Q: What chemical problem does this site on a Streptomyces STAS domain-containing protein pose?

A: It mixes arginines and histidines with hydrophobic side chains, so an antibody Fv must cover greasy patches while accommodating charged and polar neighbours. Every structure and effect here comes from a computer model, and none has been checked by experiment.

Q: The target sequence is: MTVPGRGVLRVLRVAGEVDIDTAPVLQFALQQSVADRPHTTVVDLSALVFGDSSTLNALIRAHHRLPALVITGPLRPTVRRLFTLSGLEDFFTTAPDTGTVVKRVTAP

The starting Fv, numbered sequentially along each chain, is: VH: QVQLQQPGAELVKPGASVRLSCKASGYTFEDYSIYWVRQRPGQGLQSIGGIEIAWDKKNFNERFKTKATLTVDKSSSIAYLQLNSLTSEDSAVYYCTRGGKETDNTFKEYWGQGTLVTVSA VL: DIQMTQTTSSLSASLGDRVTISCRASQDIIGELNWYQQKPDGTVKLLIYYADNLQSGVSSRFSGSGSGTDYSLTIKNLEQEDIATYFCQQLFLYPYTFGGGTKLEIK

Modelled complex:
Amino acid sequence: MTVPGRGVLRVLRVAGEVDIDTAPVLQFALQQSVADRPHTTVVDLSALVFGDSSTLNALIRAHHRLPALVITGPLRPTVRRLFTLSGLEDFFTTAPDTGTVVKRVTAP
Amino acid sequence: QVQLQQPGAELVKPGASVRLSCKASGYTFEDYSIYWVRQRPGQGLQSIGGIEIAWDKKNFNERFKTKATLTVDKSSSIAYLQLNSLTSEDSAVYYCTRGGKETDNTFKEYWGQGTLVTVSA
Amino acid sequence: DIQMTQTTSSLSASLGDRVTISCRASQDIIGELNWYQQKPDGTVKLLIYYADNLQSGVSSRFSGSGSGTDYSLTIKNLEQEDIATYFCQQLFLYPYTFGGGTKLEIK
């Protein structure tokens, strides 16, 4: 899940399904980013197949604890719908993909 | 020592605009968000909006989306709230806050002392 | 918007008493809730963060509890300096709304 990086950027790639049984894995990875305090933490949801309220709750808590949290896609339709139906489509800072964030953070 | 410095008062005429400042010191300005809260006389606290400075992510209470403009000057560590088309309903104390984050087993949130805006002819 | 309700708008108590101030959210806010003290001069101070965590430098006479939609602030051994208005605020979804406040007076 976690990609080692400099203190500027950390990328967490989330794949498969995240529900109440697997959300602790995501929570642990986010806690590691909170402890290291990179300037930007990317949560890449492009390989996320399924998420629910436990996914969103983990992200909301991380949002409050990190210097910056950016959600990247492209999101699968069901995952995009989860954000929309939960009223969170404009809550998070987003970017189209992780490459876009990497370019922005590493640009002179 | 973290400080958020706000002017004590502003007197403005109806229909005018005012730009309120919040000068931050004692921390890395870009690492935290700045939020603005108002309190009309004898009333509770009402969120206006805020800025996540690192990514220029602005969040507005819909009630203030056309009334308020949020900006920052990163080089001076100053956040600004501009209020437009002022009416007597805008007379209030306006607080800036540095949004809290949980770090090192502590949550650190700071409030400015507030600016009293009085809209009067 | 998430509505935050403090049904008690004012409360009178005696020095040394224990009081509990309630706050109810219109939906589950998963413990993302702060408690603030506003002194009569207008200064605002964080007391409790994330429902039940005592802010550094705040007296241990204050404590928070609750989950889901129901939260409370407890003040024990009331002192004169506790005369203030107490607000809850949810931090789950923007706008981060406040309760209407509970004004505490000492008899």

Say whether light-chain Y50R/L91I hurts or helps binding.

A: It is predicted to hurt. Light-chain Tyr50 rests against target His64 and Arg65, whereas arginine brings like charge near Arg65, a plausible penalty. Light-chain Ile91 keeps the backbone hydrogen bond to His64. The starting design remains the template, the best so far.

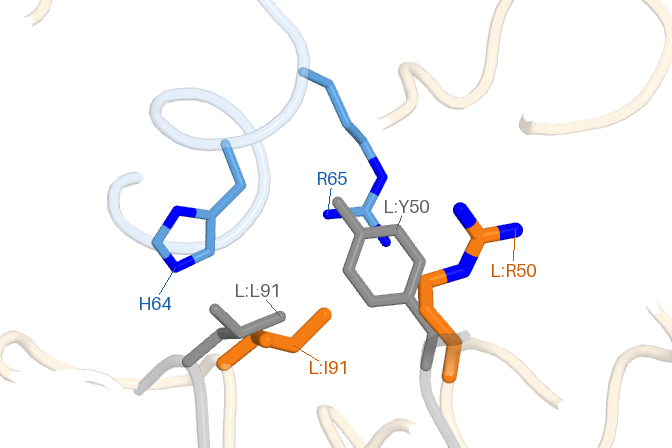
Light-chain Y50R/L91I beside target His64 and Arg65, with old side chains gray, new ones orange and target residues blue. Dashes in these pictures mark polar contacts in a single prediction; some don't hold up in repeat predictions, and the text doesn't count them.

Q: Rate light-chain E32F/Y96S as positive, negative, or null for affinity.

A: Strongly negative, most likely. Light-chain Glu32 forms salt bridges with target Arg61 and Arg65, and light-chain Tyr96 touches His64 and Phe91. The swaps remove a complementary charge and an aromatic contact, and the model cannot place the variant reliably.

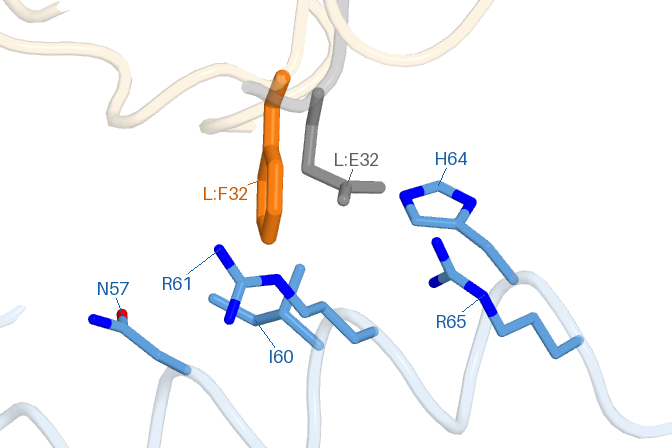
Light-chain E32F, overlaid on the earlier pose, with target Arg61, His64 and Arg65.

Q: Can you tell me whether heavy-chain G100V with light-chain F92R damages the interface?

A: Yes, predicted binding suffers badly. Heavy-chain Gly100 grazes target His64, and light-chain Phe92 lies against Ile60. Valine may crowd the site and arginine may suit that greasy contact poorly, but no dependable pose emerges.

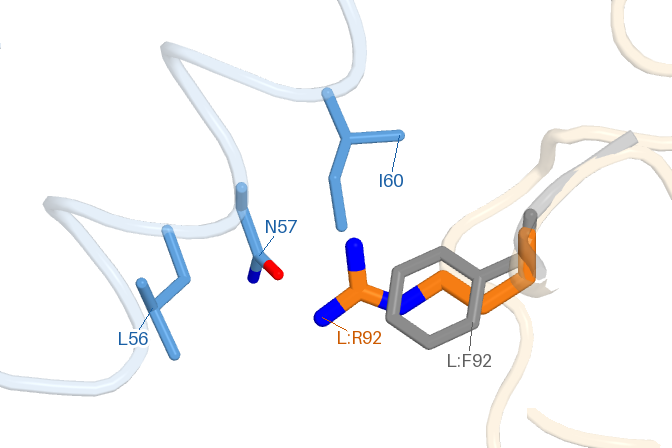
Light-chain F92R, overlaid on the earlier pose, with target Leu56, Asn57 and Ile60.

Q: Does heavy-chain Y32W/K101S hurt or help?

A: It helps, in the prediction. Heavy-chain Tyr32 has no lasting contact, while the larger tryptophan reaches target Arg37. Heavy-chain Ser101 touches Arg65, giving up lysine's contacts with His64 and the Leu66 backbone. Covering an arginine and shedding positive charge could each contribute. This becomes the template.

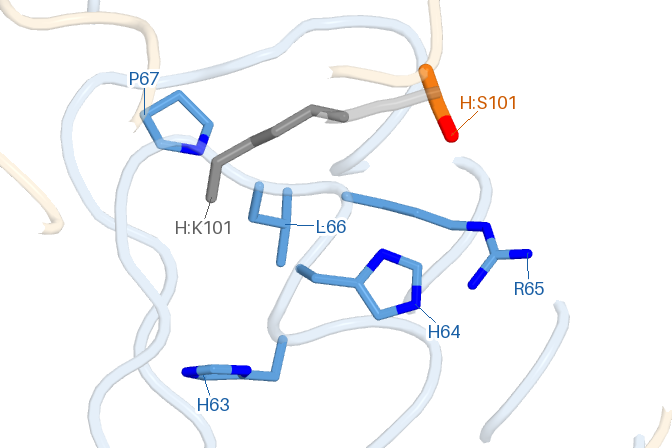
Heavy-chain K101S with target His64, Arg65 and Leu66.

Q: How would you rate light-chain Q55R/L93R for affinity?

A: Positive, most likely. Light-chain Leu93 touches target Ile60 and Phe91. Arginine there lies along Gly87, Leu88 and Phe91 and hydrogen-bonds to the Ser86 and Gly87 backbone, whose carbonyls probably suit its donor groups. Light-chain position 55 makes no steady contact either way. Heavy-chain Asp31 also gains a salt bridge to target Arg37. Both swaps join the template.

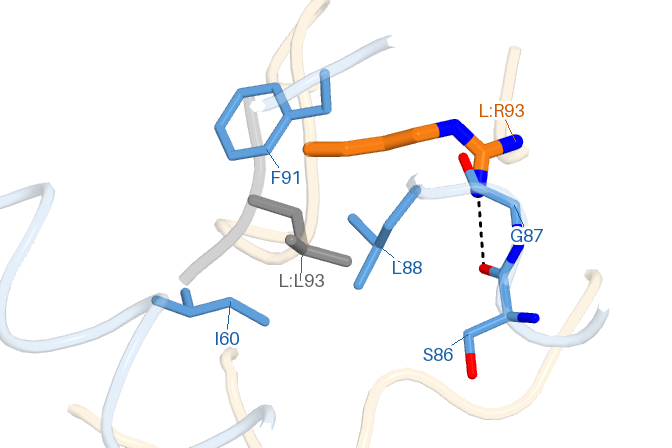
Light-chain L93R with target Ser86, Gly87, Leu88 and Phe91.

Q: Does light-chain L91D/Y94F damage the interface?

A: Yes, predicted binding suffers greatly. Light-chain position 91 keeps its backbone bond to target His64, and position 94 still touches Phe91, so local contacts explain little. The pose shifts, however, and heavy-chain Asp31 loses its salt bridge to Arg37.

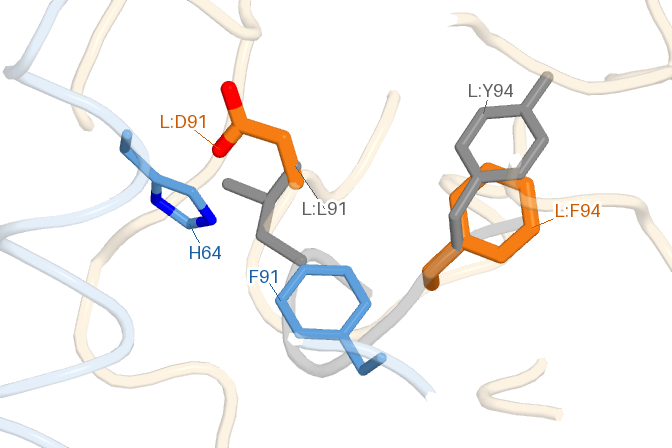
Light-chain L91D/Y94F with target His64 and Phe91.

Q: Say whether heavy-chain D31N/K57R hurts or helps.

A: It is expected to hurt severely. Heavy-chain Asp31 pairs with target Arg6 and Arg37, while heavy-chain Lys57 hydrogen-bonds to Thr93 and the Phe91 backbone. The variant docks differently, its asparagine at the target's Leu85 backbone and its arginine at Glu17, Asp19 and Phe50. New salt bridges need not mean a better fit.

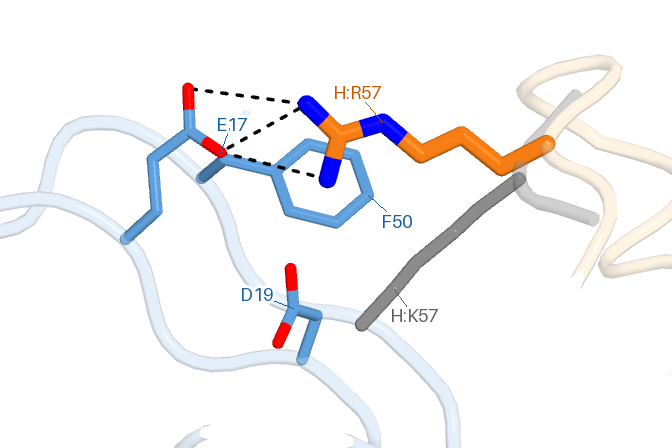
Heavy-chain K57R with target Glu17, Asp19 and Phe50, the old binder overlaid on the new pose.

Q: Rate heavy-chain A54M/W55E for affinity.

A: Very negative, most likely, with no trustworthy pose. Heavy-chain Ala54 nestles against target His39 and Pro67. Heavy-chain Trp55 hydrogen-bonds to Thr40 and covers a patch including Ala68, Val70 and Val101. Glutamate is presumably a poor substitute on that greasy surface, and methionine may not fit.

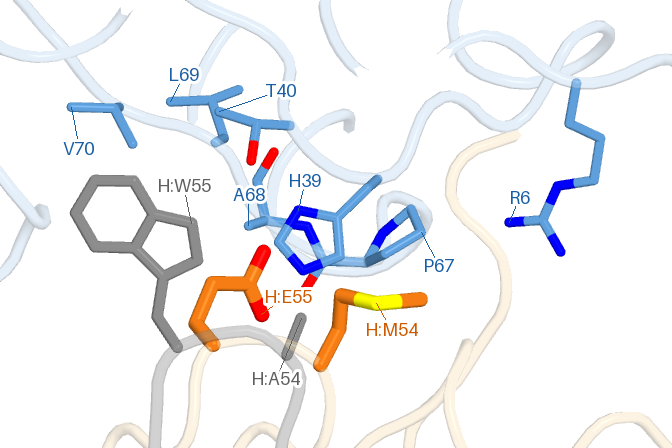
Heavy-chain A54M/W55E, overlaid on the earlier pose, with target His39, Thr40, Pro67 and Val70.

Q: Would heavy-chain W32E with light-chain Q27T damage the interface?

A: Yes, modelled binding falls sharply. Heavy-chain Trp32 leans on target Arg37 and Arg65, and light-chain Gln27 hydrogen-bonds to the Ser86 backbone. Neither shorter replacement holds a contact, and the pose moves. Opposite charge apparently does not guarantee pairing with those arginines.

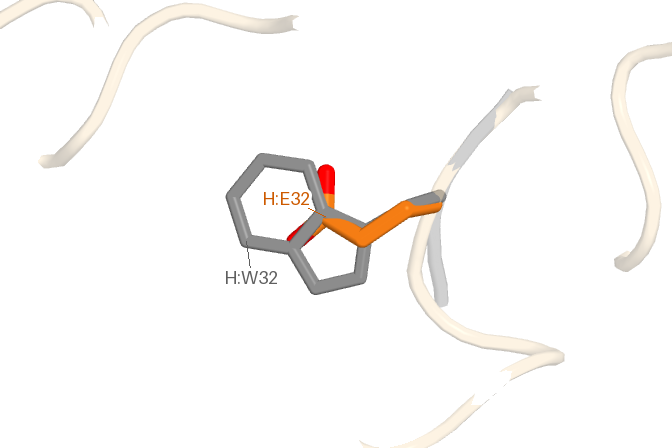
Heavy-chain W32E, with the old binder overlaid on the new pose and no target residue near enough to draw.

Q: Does heavy-chain G99Y/T103D hurt or help?

A: It is predicted to help. Heavy-chain position 99 only brushes target His64 before and after. Heavy-chain Asp103 trades threonine's backbone bond with Arg65 for glancing contact with Gln31 and Arg65. Added negative charge may suit this region, but the contacts do not explain the gain. This is the new template.

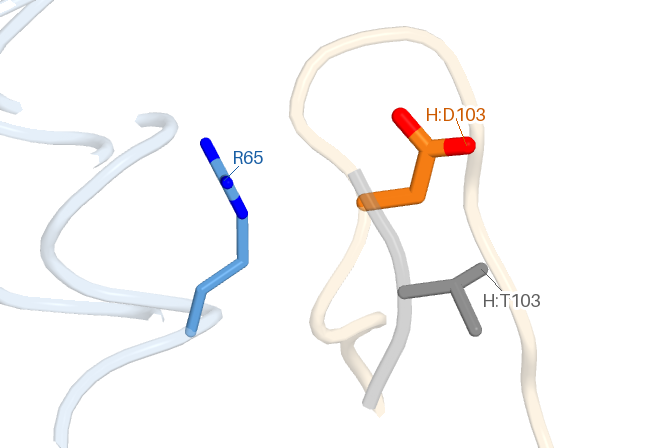
Heavy-chain T103D with target Arg65.

Q: What is your affinity rating for heavy-chain D103N with light-chain R93E?

A: Strongly negative, most likely. Heavy-chain Asn103 touches target Arg37 but lacks the aspartate's charge. Light-chain Glu93 only skims Ser86, Leu88 and Phe91, losing arginine's bond to the Gly87 backbone, as expected of a side chain that cannot donate to a carbonyl.

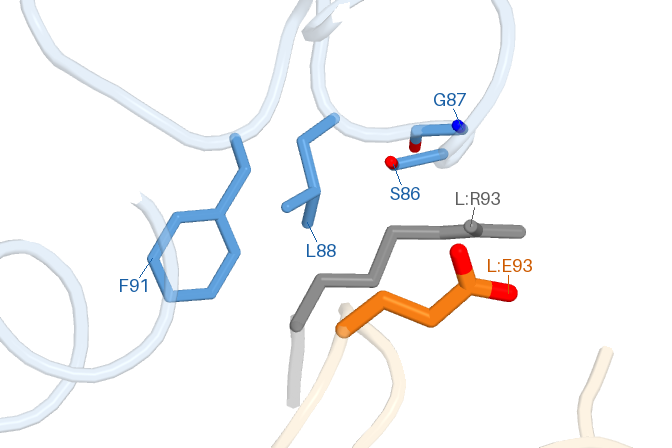
Light-chain R93E with target Ser86, Gly87, Leu88 and Phe91.

Q: Can you tell me whether heavy-chain W32Y/S101Y damages the interface?

A: Yes, predicted binding suffers badly, and the placement is unreliable. Heavy-chain Trp32 spans target Arg37 and Arg65, while heavy-chain Ser101 just reaches Arg65. Less ring surface at the first position or more bulk at the second could be responsible.

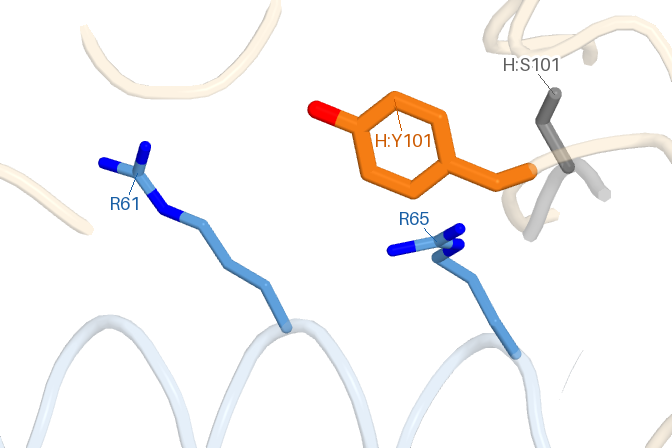
Heavy-chain S101Y, overlaid on the earlier pose, with target Arg61 and Arg65.

Q: Say whether heavy-chain Y35F with light-chain G31I hurts or helps.

A: It hurts, by the model's account. Heavy-chain position 35 loses its faint touch on target His63. Light-chain Ile31 skims Asn57 as well as glycine's neighbour, Arg61. Its bulk may disturb the loop, since light-chain Ile30 loses Leu56 and light-chain Glu32 loses its packing against Arg61.

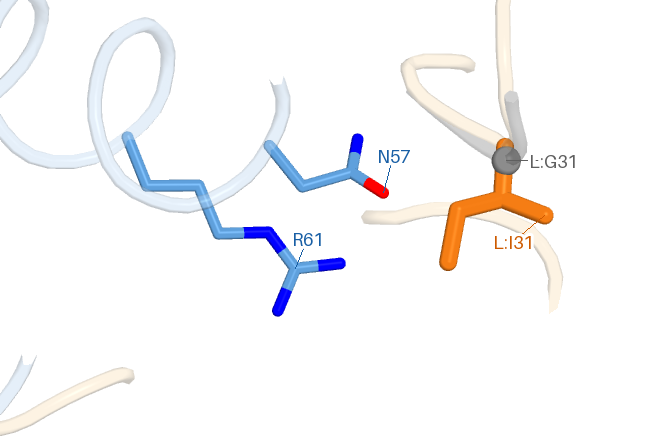
Light-chain G31I with target Asn57 and Arg61.

Q: Rate heavy-chain T28R with light-chain F92W for affinity.

A: Very negative, most likely. Heavy-chain position 28 goes from grazing target Arg6 to hydrogen-bonding with His39. Light-chain Phe92 fits against Ile60, Ser86 and Leu88, whereas tryptophan meets Asn57 and Ile60, perhaps being too large for the original spot. The pose shifts, parting heavy-chain Asp31 from Arg37.

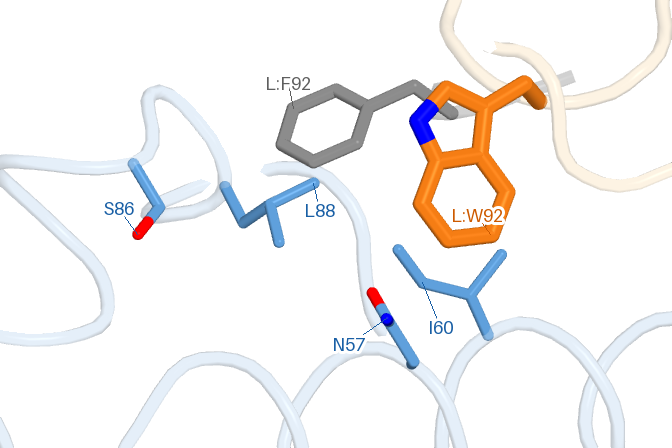
Light-chain F92W with target Asn57, Ile60, Ser86 and Leu88.

Q: Does heavy-chain W32Y with light-chain R93L damage the interface?

A: Yes, expected binding drops steeply. Both positions revert to their starting residues. Heavy-chain Tyr32 keeps target Arg37 but misses Arg65, and light-chain Leu93 touches Ile60 and Phe91 without bonding to Gly87. At least one of the displaced residues seems important.

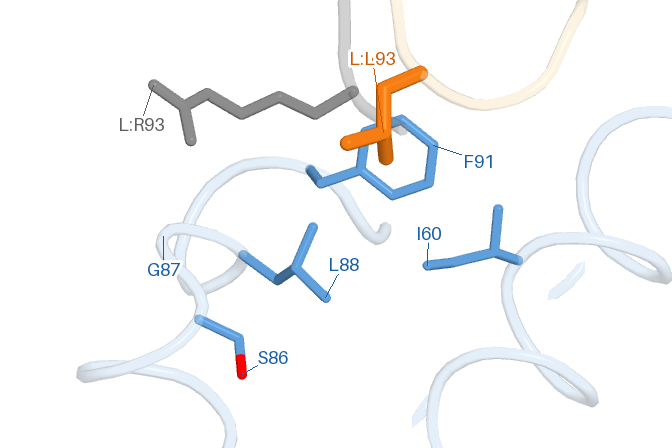
Light-chain R93L with target Ile60, Gly87 and Phe91.

Q: Does light-chain Y50R/Y96F hurt or help?

A: It is predicted to hurt greatly. Light-chain Tyr50 now lies against target Arg61 and hydrogen-bonds to His64. Arginine loses that bond and again sits near like charge, this time Arg61. Light-chain Phe96 contacts His64 and Phe91 more closely than tyrosine does, yet the pair still loses.

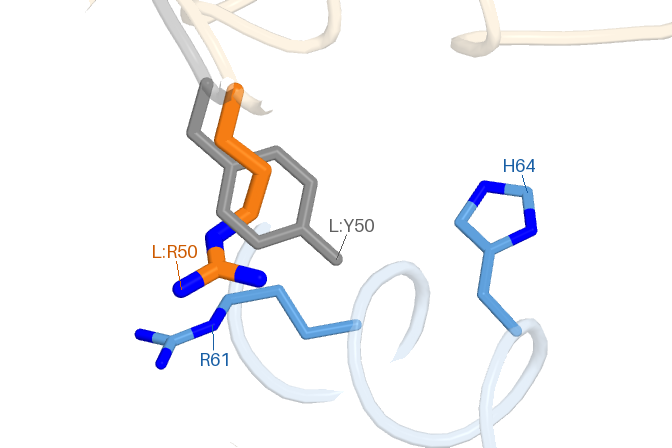
Light-chain Y50R with target Arg61 and His64.

Q: Which design comes out best?

A: The template carrying heavy-chain Y32W/G99Y/K101S/T103D and light-chain Q55R/L93R. It has a confidently modelled interface and is predicted to bind far better than the start.

Its sequence is: VH: QVQLQQPGAELVKPGASVRLSCKASGYTFEDWSIYWVRQRPGQGLQSIGGIEIAWDKKNFNERFKTKATLTVDKSSSIAYLQLNSLTSEDSAVYYCTRYGSEDDNTFKEYWGQGTLVTVSA VL: DIQMTQTTSSLSASLGDRVTISCRASQDIIGELNWYQQKPDGTVKLLIYYADNLRSGVSSRFSGSGSGTDYSLTIKNLEQEDIATYFCQQLFRYPYTFGGGTKLEIK

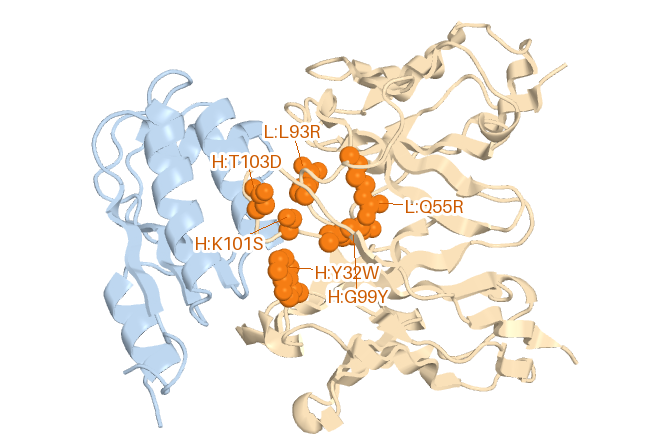
The final complex, target pale blue and binder pale orange, with side chains that differ from the start as orange spheres.

Q: What does this target want from a binder?

A: The predictions favor acids and aromatic rings at its arginines. Heavy-chain Asp31 pairs with target Arg6 and Arg37, heavy-chain Asp104 with Arg65, and light-chain Glu32 with Arg61. Heavy-chain Trp32 and light-chain Tyr50 lie against the same basic surface.

The greasy patches take fitted hydrophobes: heavy-chain Trp55 over target Val70 and Val101, with small Ala54 beside it, and light-chain Phe92 against Ile60 and Leu88. Exposed target backbone takes donors: light-chain Arg93 at Gly87, light-chain Gln27 at Ser86 and heavy-chain Lys57 at Phe91.

The predictions disfavor positive charge near target Arg61 and Arg65, charged replacements on the greasy patches, and extra bulk at light-chain positions 31 and 92. Because every step pairs its swaps, each single-position preference remains an inference.